# Designing a minibinder for a Saccharibacteria nucleotidyl transferase domain protein

The target is a polymerase nucleotidyl transferase domain-containing protein from unclassified Candidatus Saccharibacteria, possibly represented here by a single domain.

Target sequence: MEHGYYHVHEWTPALKQTGDELVAKIQGVAPELEVLFMGAAALGLPGKNDIDLDILCSTDDIKHYTSILESVLGTPHSLSDEMAVWSYVQDGVEIDCILSDPARPDSHVPKQKKVFEKLKTNPELREQYRKLKYECDGLPYEQYEAQKKAFLQEVEAL

Starting binder sequence: QFDFEAIGKLGLDAEERAEHERLMREYRRIKALGPGAESDRELREIEAQLLAFKFRVDIYLVI

The two are predicted to dock like this:
Amino acid sequence: MEHGYYHVHEWTPALKQTGDELVAKIQGVAPELEVLFMGAAALGLPGKNDIDLDILCSTDDIKHYTSILESVLGTPHSLSDEMAVWSYVQDGVEIDCILSDPARPDSHVPKQKKVFEKLKTNPELREQYRKLKYECDGLPYEQYEAQKKAFLQEVEAL
Amino acid sequence: QFDFEAIGKLGLDAEERAEHERLMREYRRIKALGPGAESDRELREIEAQLLAFKFRVDIYLVI
Repeated sequence: MEHGYYHVHEWTPALKQTGDELVAKIQGVAPELEVLFMGAAALGLPGKNDIDLDILCSTDDIKHYTSILESVLGTPHSLSDEMAVWSYVQDGVEIDCILSDPARPDSHVPKQKKVFEKLKTNPELREQYRKLKYECDGLPYEQYEAQKKAFLQEVEAL
Repeated sequence: QFDFEAIGKLGLDAEERAEHERLMREYRRIKALGPGAESDRELREIEAQLLAFKFRVDIYLVI
């Protein structure tokens, strides 16, 4: 749903709480799984008013944990041998959860974790990202995404 | 559900753009077959490939 224009939403504690509660529910049924709450909501930054989670397991366990996670997340919107994806709206908040194996060569997770940790531990980078998001408010989505990608690539290289 | 055309707006390099175009041609071919047991199975398979592709090319999506 990323066509059209980027519209920035203020961060709220309630948004962060929604993500934290979902993590707790997932770990309540699968306590051995690492769950990564990443993105603007987790960092205290404005954004698209959404929650994005990575739920990590081995490739061999994808079907097992998909079945377990249905009690919390419902039927996955996409399921393969290598990944399950849930995408839904809860109380006006878009929620995306990706169950995947971070050890796979094609995994998105290792670079995401690295960039996220740099933002989490560096207030100046977070403020630069906050400024970028507000400056992009109202731009065509493609232009926002290009600026976001360029900024985060620079963060990754630090 | 998912807007697979929008993947083309993610600032893809030439190799990534070529792969996205290949996947979209297959997706459209399967959609044009209409409903059926085999075409429904093929559709699920190509949609999963498109989602996996999206997450591989947009590794900053969740940040």

All structures and binding effects described here are computed predictions, not experimental measurements.

## K9E

Q: Does K9E reduce the binder's predicted affinity for the target?

A: No, it leaves it about where it is. Lys9, in the binder's first helix, rests against the target's Glu142, while Glu9 rests against Tyr141. Reversing the charge makes little difference, which suggests that this contact contributes little. The starting sequence remains the working design.

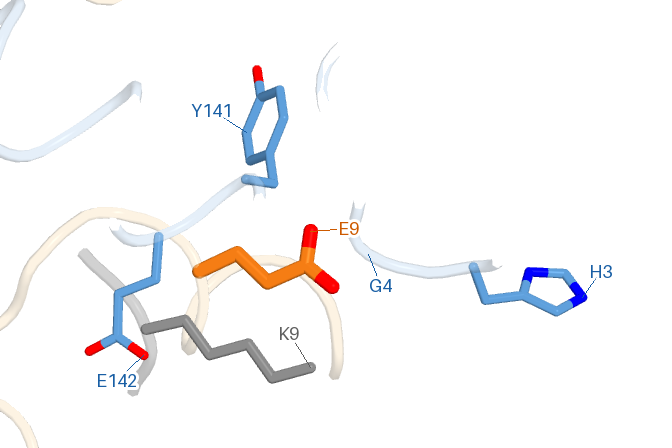
K9E near the target's Tyr141 and Glu142, with the old side chain in gray, the new one in orange and target residues in blue. Only one of the repeated predictions is pictured each time, with dashes for its possible hydrogen bonds; a bond that most other predictions lack is treated as absent in the text.

## D58N

Q: Does D58N weaken the modelled interaction between binder and target?

A: No, the interaction tightens. Asp58, in the binder's C-terminal tail, places a negative charge close to the target's Glu145. Asparagine is similar in size but neutral, and only grazes that glutamate. Relief of repulsion probably explains the gain, which comes despite the loss of a backbone hydrogen bond between binder Val62 and target Gly39. D58N joins the working design.

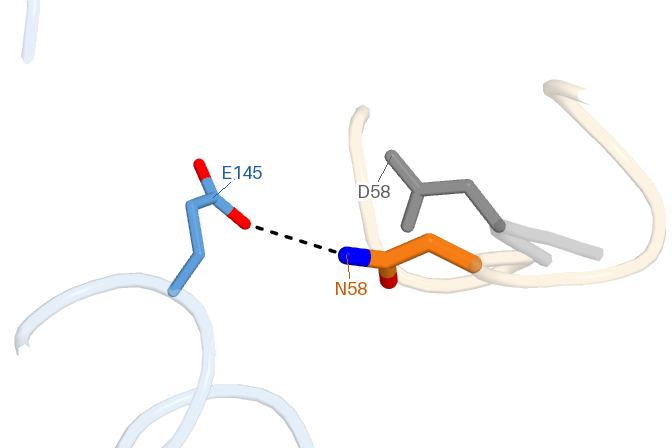
D58N beside the target's Glu145.

## I59P

Q: Is the I59P mutant predicted to bind worse than the working design?

A: No, it's better. Both isoleucine and proline at this tail position lie against the target's His108 and Lys111 and make a backbone hydrogen bond to Gln112, so the contacts don't explain the gain. Proline's ring restricts the backbone and may hold the tail nearer its bound shape. I59P is kept.

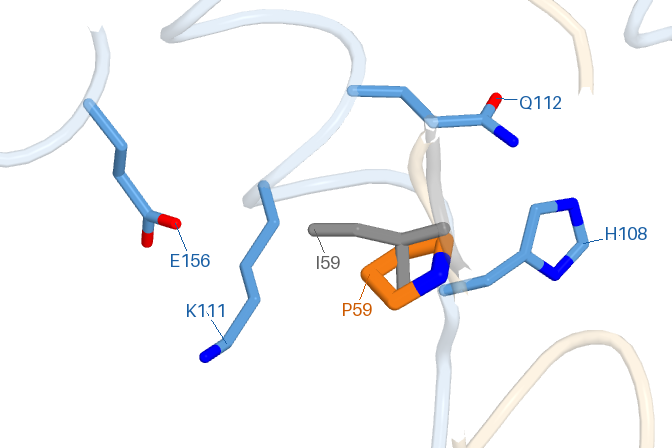
I59P with the target's His108, Lys111 and Gln112.

## F2Y + L10M + A48M

Q: What's the likely effect of F2Y + L10M + A48M?

A: Likely a large loss in binding. Near the binder's N-terminus, Tyr2 meets the target's His77 as Phe2 does. Met10 loses the backbone hydrogen bond from Leu10 to target Lys149. In the third helix, Ala48 only brushes the target's Ser78 and Ser80, whereas Met48 presses against both, plus Leu79, Met83 and Val85. That extra bulk could crowd a close fit, but the three effects cannot be separated. None of the substitutions is kept.

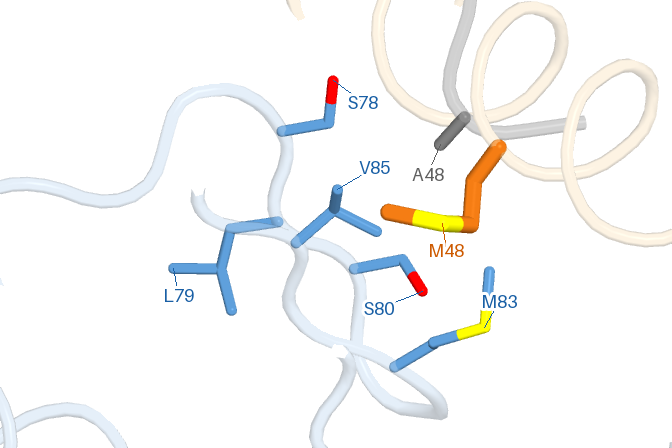
A48M with the target's Ser78, Leu79, Ser80, Met83 and Val85.

## L51P

Q: Does L51P reduce predicted binding to the target?

A: Yes, it reduces it sharply. Leu51 sits within the binder's third helix, against Val85 on a target strand. Proline still reaches Val85, and a salt bridge appears between binder Glu16 and target Lys149. But proline lacks the amide hydrogen needed for helical hydrogen bonding, so it probably strains the helix. Leu51 stays.

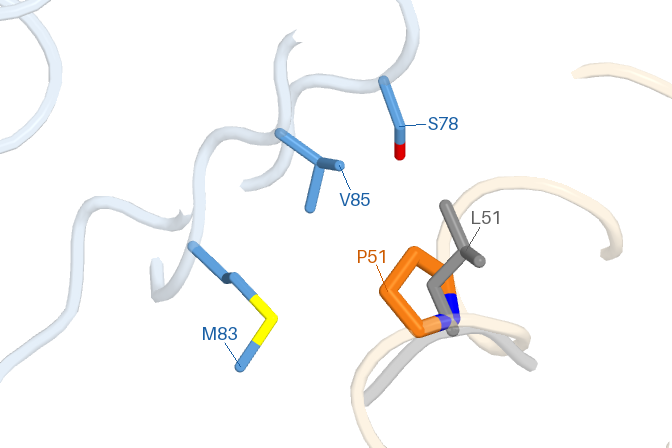
L51P near the target's Ser78, Met83 and Val85.

## A52F

Q: Does A52F lower the binder's computed affinity for the target?

A: Yes, it lowers it. Ala52, also in the third helix, makes only glancing contact with the target's Met83. Phenylalanine reaches Glu82, Met83 and Arg104, and binder Glu45 ends up near the like-charged target Asp81. A bulky nonpolar ring may suit those partly charged surroundings poorly, and the new repulsion could add to the cost. The working design keeps Ala52.

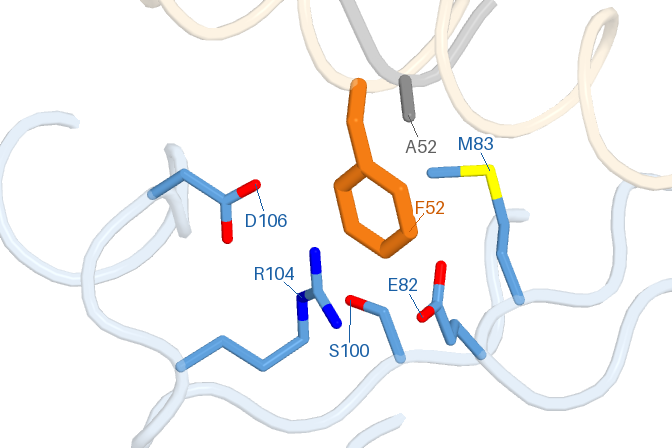
A52F with the target's Glu82, Met83 and Arg104.

## F2Q + Y60R + V62N

Q: Does F2Q + Y60R + V62N weaken the predicted interaction?

A: Yes, severely, and the mutant cannot be placed reliably on the target. In the working design, Phe2 touches the target's His77, and Val62 touches Met38, Asp52 and Gln112. Tyr60 lies against target Val115, Lys149, Leu152 and Gln153, hydrogen bonding to Glu156 and, through its backbone, to Lys148.

Replacing all three with more polar residues plausibly strips packing from both ends of the binder, though no single substitution can be blamed. The mutant is dropped.

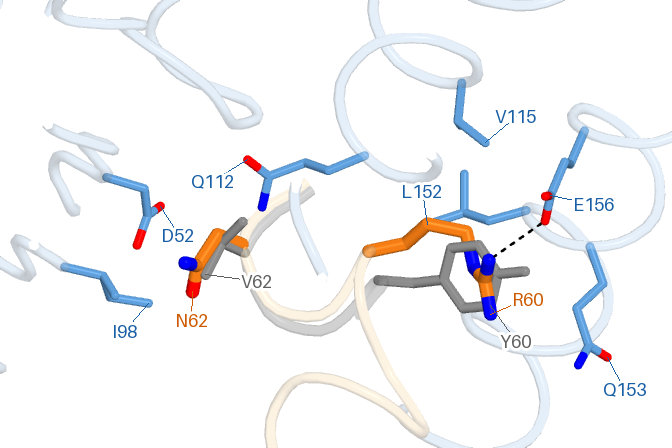
Y60R and V62N among the target's Asp52, Gln112, Val115, Leu152, Gln153 and Glu156.

## E47R + L51I + I63Q

Q: Is the E47R + L51I + I63Q mutant expected to bind worse than the working design?

A: No, it's better. In the third helix, Glu47 scarcely reaches the target's Ser78, whereas the longer Arg47 lies against His77 and hydrogen bonds to its backbone. Ile51 preserves leucine's contact with target Val85. Nearby, binder Arg44 and Ala48 settle against target Ser78, and Arg44 forms a backbone-to-backbone hydrogen bond with Leu79.

At the C-terminus, Ile63 touches the target's Gln112, Val115 and Leu152. Gln63 touches Phe116 and Leu152, keeps the backbone hydrogen bond to Tyr129, and bonds to the backbones of Gly39 and Gln112. Binder Pro59, however, loses its hold on His108 and Gln112. Either set of new hydrogen bonds could help, so the credit belongs to the group. All three substitutions are carried forward.

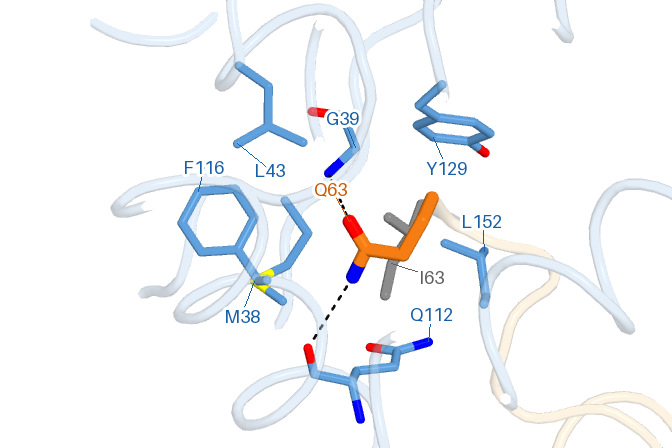
I63Q with the target's Gly39, Gln112, Phe116, Tyr129 and Leu152.

## L61A

Q: What's the likely effect of L61A?

A: Likely no real change in binding. This tail position hydrogen bonds to the target's Lys148 through its backbone, which alanine does too, so the leucine side chain appears dispensable. A new hydrogen bond from binder Asn58 to target Glu145 brings no net benefit. The working design is unchanged.

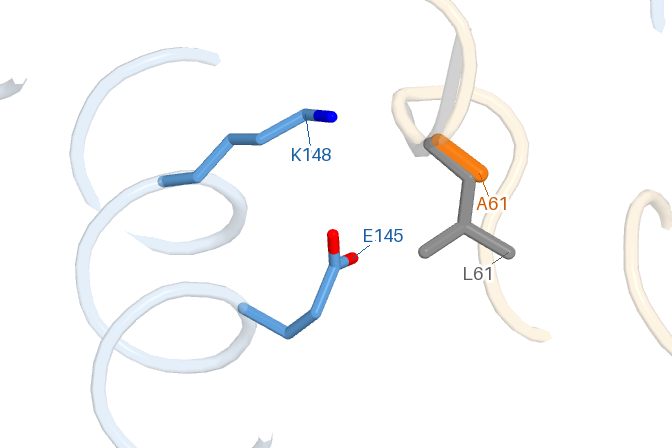
L61A near the target's Glu145 and Lys148.

## V62T

Q: Does V62T reduce modelled binding to the target?

A: No, binding holds. Threonine has valine's shape, with a hydroxyl in place of one methyl. It keeps the contact with target Asp52, gives up Met38, and hydrogen bonds to Gln112. Binder Pro59 regains its contacts with His108 and Gln112, and Phe2 reaches Asp96, but Gln63 loses Phe116 and its bonds to the Gly39 and Gln112 backbones. These shifts seem to cancel, and the mutant is not adopted.

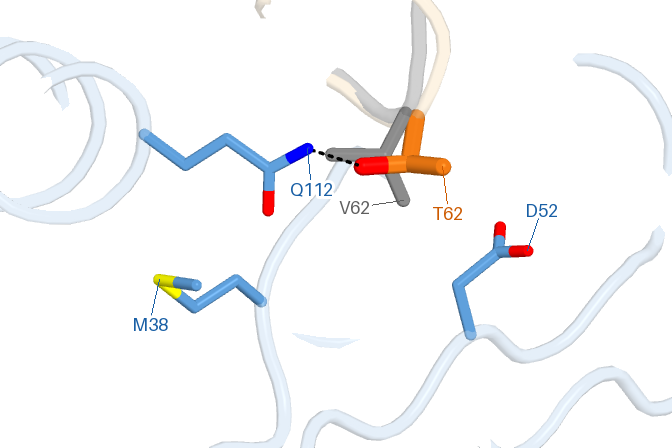
V62T with the target's Met38, Asp52 and Gln112.

## I51Q

Q: Does I51Q reduce the binder's expected affinity for the target?

A: Yes, it reduces it. Gln51 still touches the target's Val85, while binder Arg44 shifts from target Ser78 to Leu79. Valine offers no side-chain partner for a polar amide, so this spot probably prefers a hydrocarbon such as leucine or isoleucine. Ile51 stays.

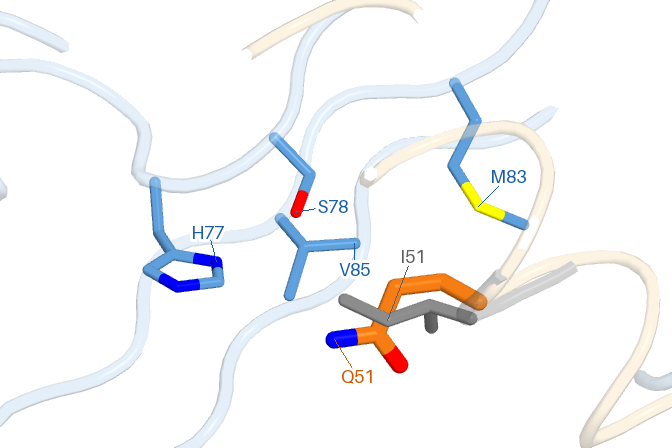
I51Q near the target's Ser78, Met83 and Val85.

## R56L

Q: Does R56L loosen the predicted interaction between binder and target?

A: No, the interaction is essentially unaffected. Arg56, late in the third helix, touches the target's Asp106, and leucine finds no lasting partner. Contact with target Met83 also passes from binder Ala52 to Ile51. The arginine seems to add little, despite facing an opposite charge. The working design stands.

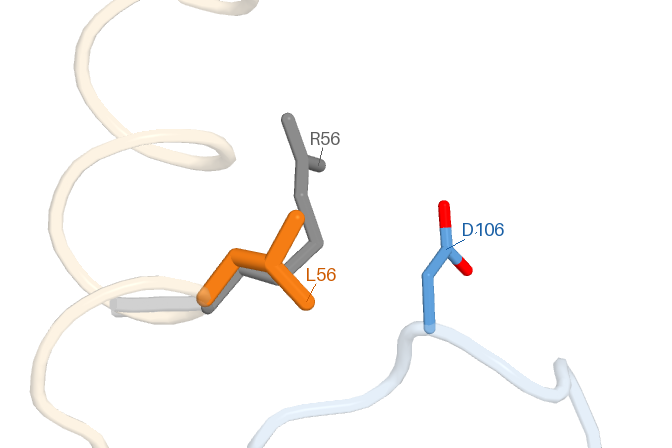
R56L near the target's Asp106.

## E45N + L61A + V62T

Q: Is the E45N + L61A + V62T mutant worse than the working design in predicted binding?

A: No, it's better. Glu45, in the third helix, rests on the target's Ser80, while Asn45 only skims Leu79 and Ser80. Ala61 keeps its backbone bond to target Lys148, and Thr62 again touches Asp52 and bonds to Gln112.

Elsewhere, the binder gains hydrogen bonds from the Val57 backbone to target Lys149 and from Asn58 to Glu145, and Phe2 reaches Asp96. Binder Ala52 loses Met83, and Gln63 loses its bonds to the Gly39 and Gln112 backbones.

Removing a negative charge near target Asp81 might help. But although L61A and V62T are each neutral alone, E45N is not tested separately, so the gain may need the combination. All three enter the working design.

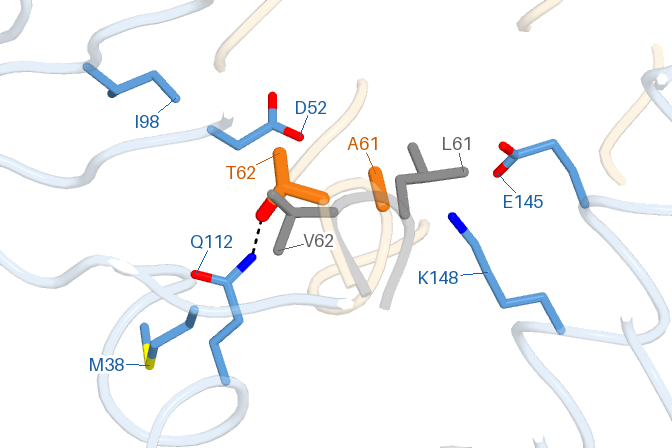
V62T and L61A with the target's Asp52, Gln112, Glu145 and Lys148.

## D3N + R47W + F55V

Q: What's the likely effect of D3N + R47W + F55V?

A: Likely a steep loss in binding. Binder position 3 hardly meets the target's His3 with either side chain. Trp47 still lies against target His77 but lacks arginine's hydrogen bonds to it. In the same helix, Phe55 spans target Met83, Ile98 and His108, whereas the smaller valine reaches only His108. Lost hydrogen bonds and lost hydrophobic packing are both plausible causes. The mutant is set aside.

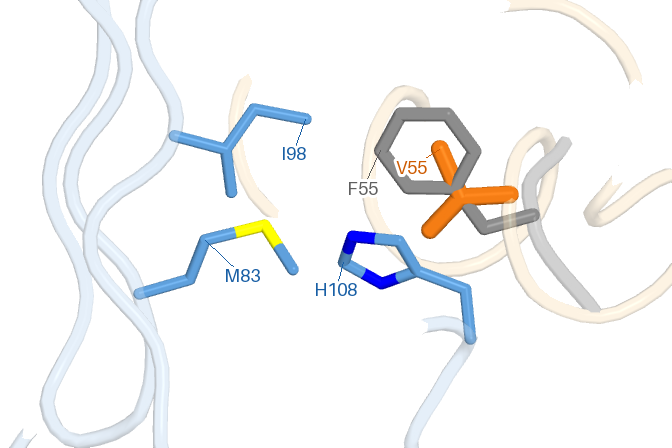
F55V with the target's Met83, Ile98 and His108.

## Q1G + L23M + K54L

Q: Does Q1G + L23M + K54L reduce computed binding to the target?

A: No, it increases it. The binder's Gln1 rests against target Glu94, whereas Gly1 makes backbone hydrogen bonds to Ser87 and Asp96, perhaps because it can approach those strands more closely. Positions 23 and 54, in the second and third helices, have no consistent target contact before or after, though they could affect the binder's fold.

Binder Phe4 gains contact with target His77, Arg47 reaches Ser78, and Pro59 recovers its bond to Gln112. Arg47 loses one bond to His77, and the Arg56–Asp106 and Asn58–Glu145 contacts with the target disappear. No one substitution can claim the gain, and all three are kept.

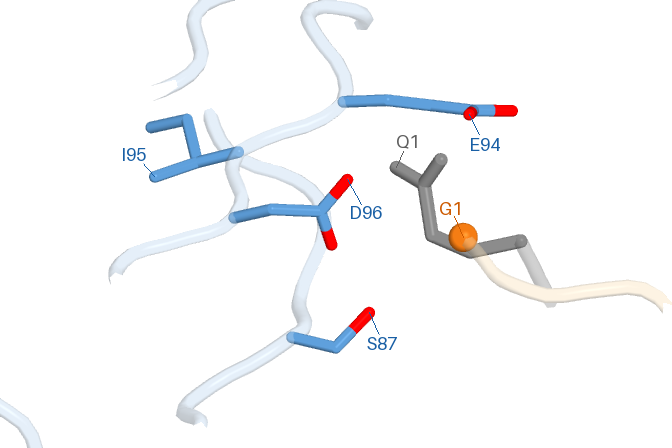
Q1G with the target's Ser87, Glu94 and Asp96.

## I51E

Q: Does I51E reduce the binder's predicted affinity for the target?

A: Yes, greatly. Ile51 now sits against the target's Met83 and Val85. Glu51 keeps Val85 and hydrogen bonds to Ser78, but loses Met83, which binder Phe55 picks up. Binder Phe2 and Phe4 also lose Val85 and His77, respectively. One hydrogen bond probably cannot repay the cost of putting a charge against a nonpolar patch, in keeping with the loss seen for glutamine. Ile51 is retained.

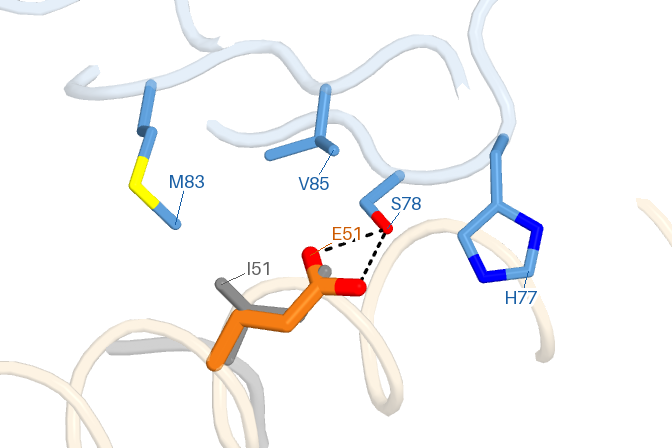
I51E with the target's His77, Ser78, Met83 and Val85.

## The final design

The best design overall carries Q1G + L23M + E45N + E47R + L51I + K54L + D58N + I59P + L61A + V62T + I63Q. It is predicted to bind far better than the start, with a confidently modelled interface.

Final binder sequence: GFDFEAIGKLGLDAEERAEHERMMREYRRIKALGPGAESDRELRNIRAQLIAFLFRVNPYATQ

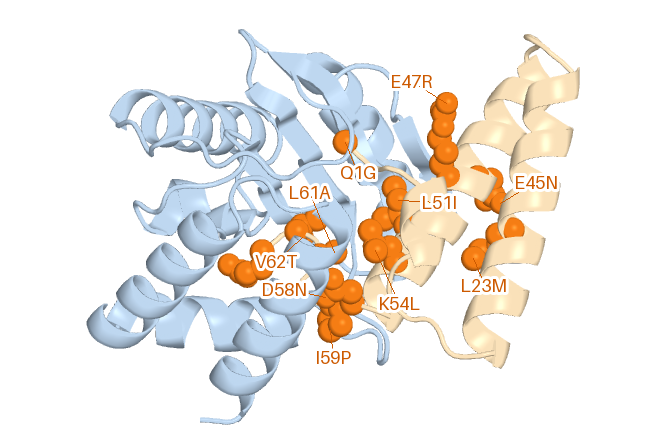
The whole final complex, with the target in pale blue, the binder in pale orange and side chains that differ from the start as orange spheres.

## What this target wants from a binder

Along the target's strands, the predictions favor a nonpolar, helix-compatible side chain at binder position 51, facing Met83 and Val85. Proline, glutamine and glutamate are all disfavored there. Small residues at 48 and 52 look safer than bulky ones, although only 52 is tested alone.

The best model also uses binder Phe55 against target Ile98 and His108, and Arg44, Asn45 and Arg47 for hydrogen bonds to the His77–Leu79 backbone. At the N-terminus, Gly1 bonds to target Ser87 and Asp96, while Phe2 and Phe4 supply aromatic packing. These choices rest on modelled contacts and grouped substitutions, so they are less certain individually.

In the binder's tail, the predictions favor neutral asparagine over aspartate at 58, near target Glu145, and proline at 59, against His108 and Lys111. Tyr60 looks worth preserving for its packing on target Val115 and Leu152 and its bond to Glu156. Position 61 seems to need only its backbone, 62 accepts valine or threonine, and Gln63 rests on the same Val115 and Leu152. Avoid making positions 2, 60 and 62 more polar all at once, and don't assume that extra contacts or hydrogen bonds mean better predicted binding.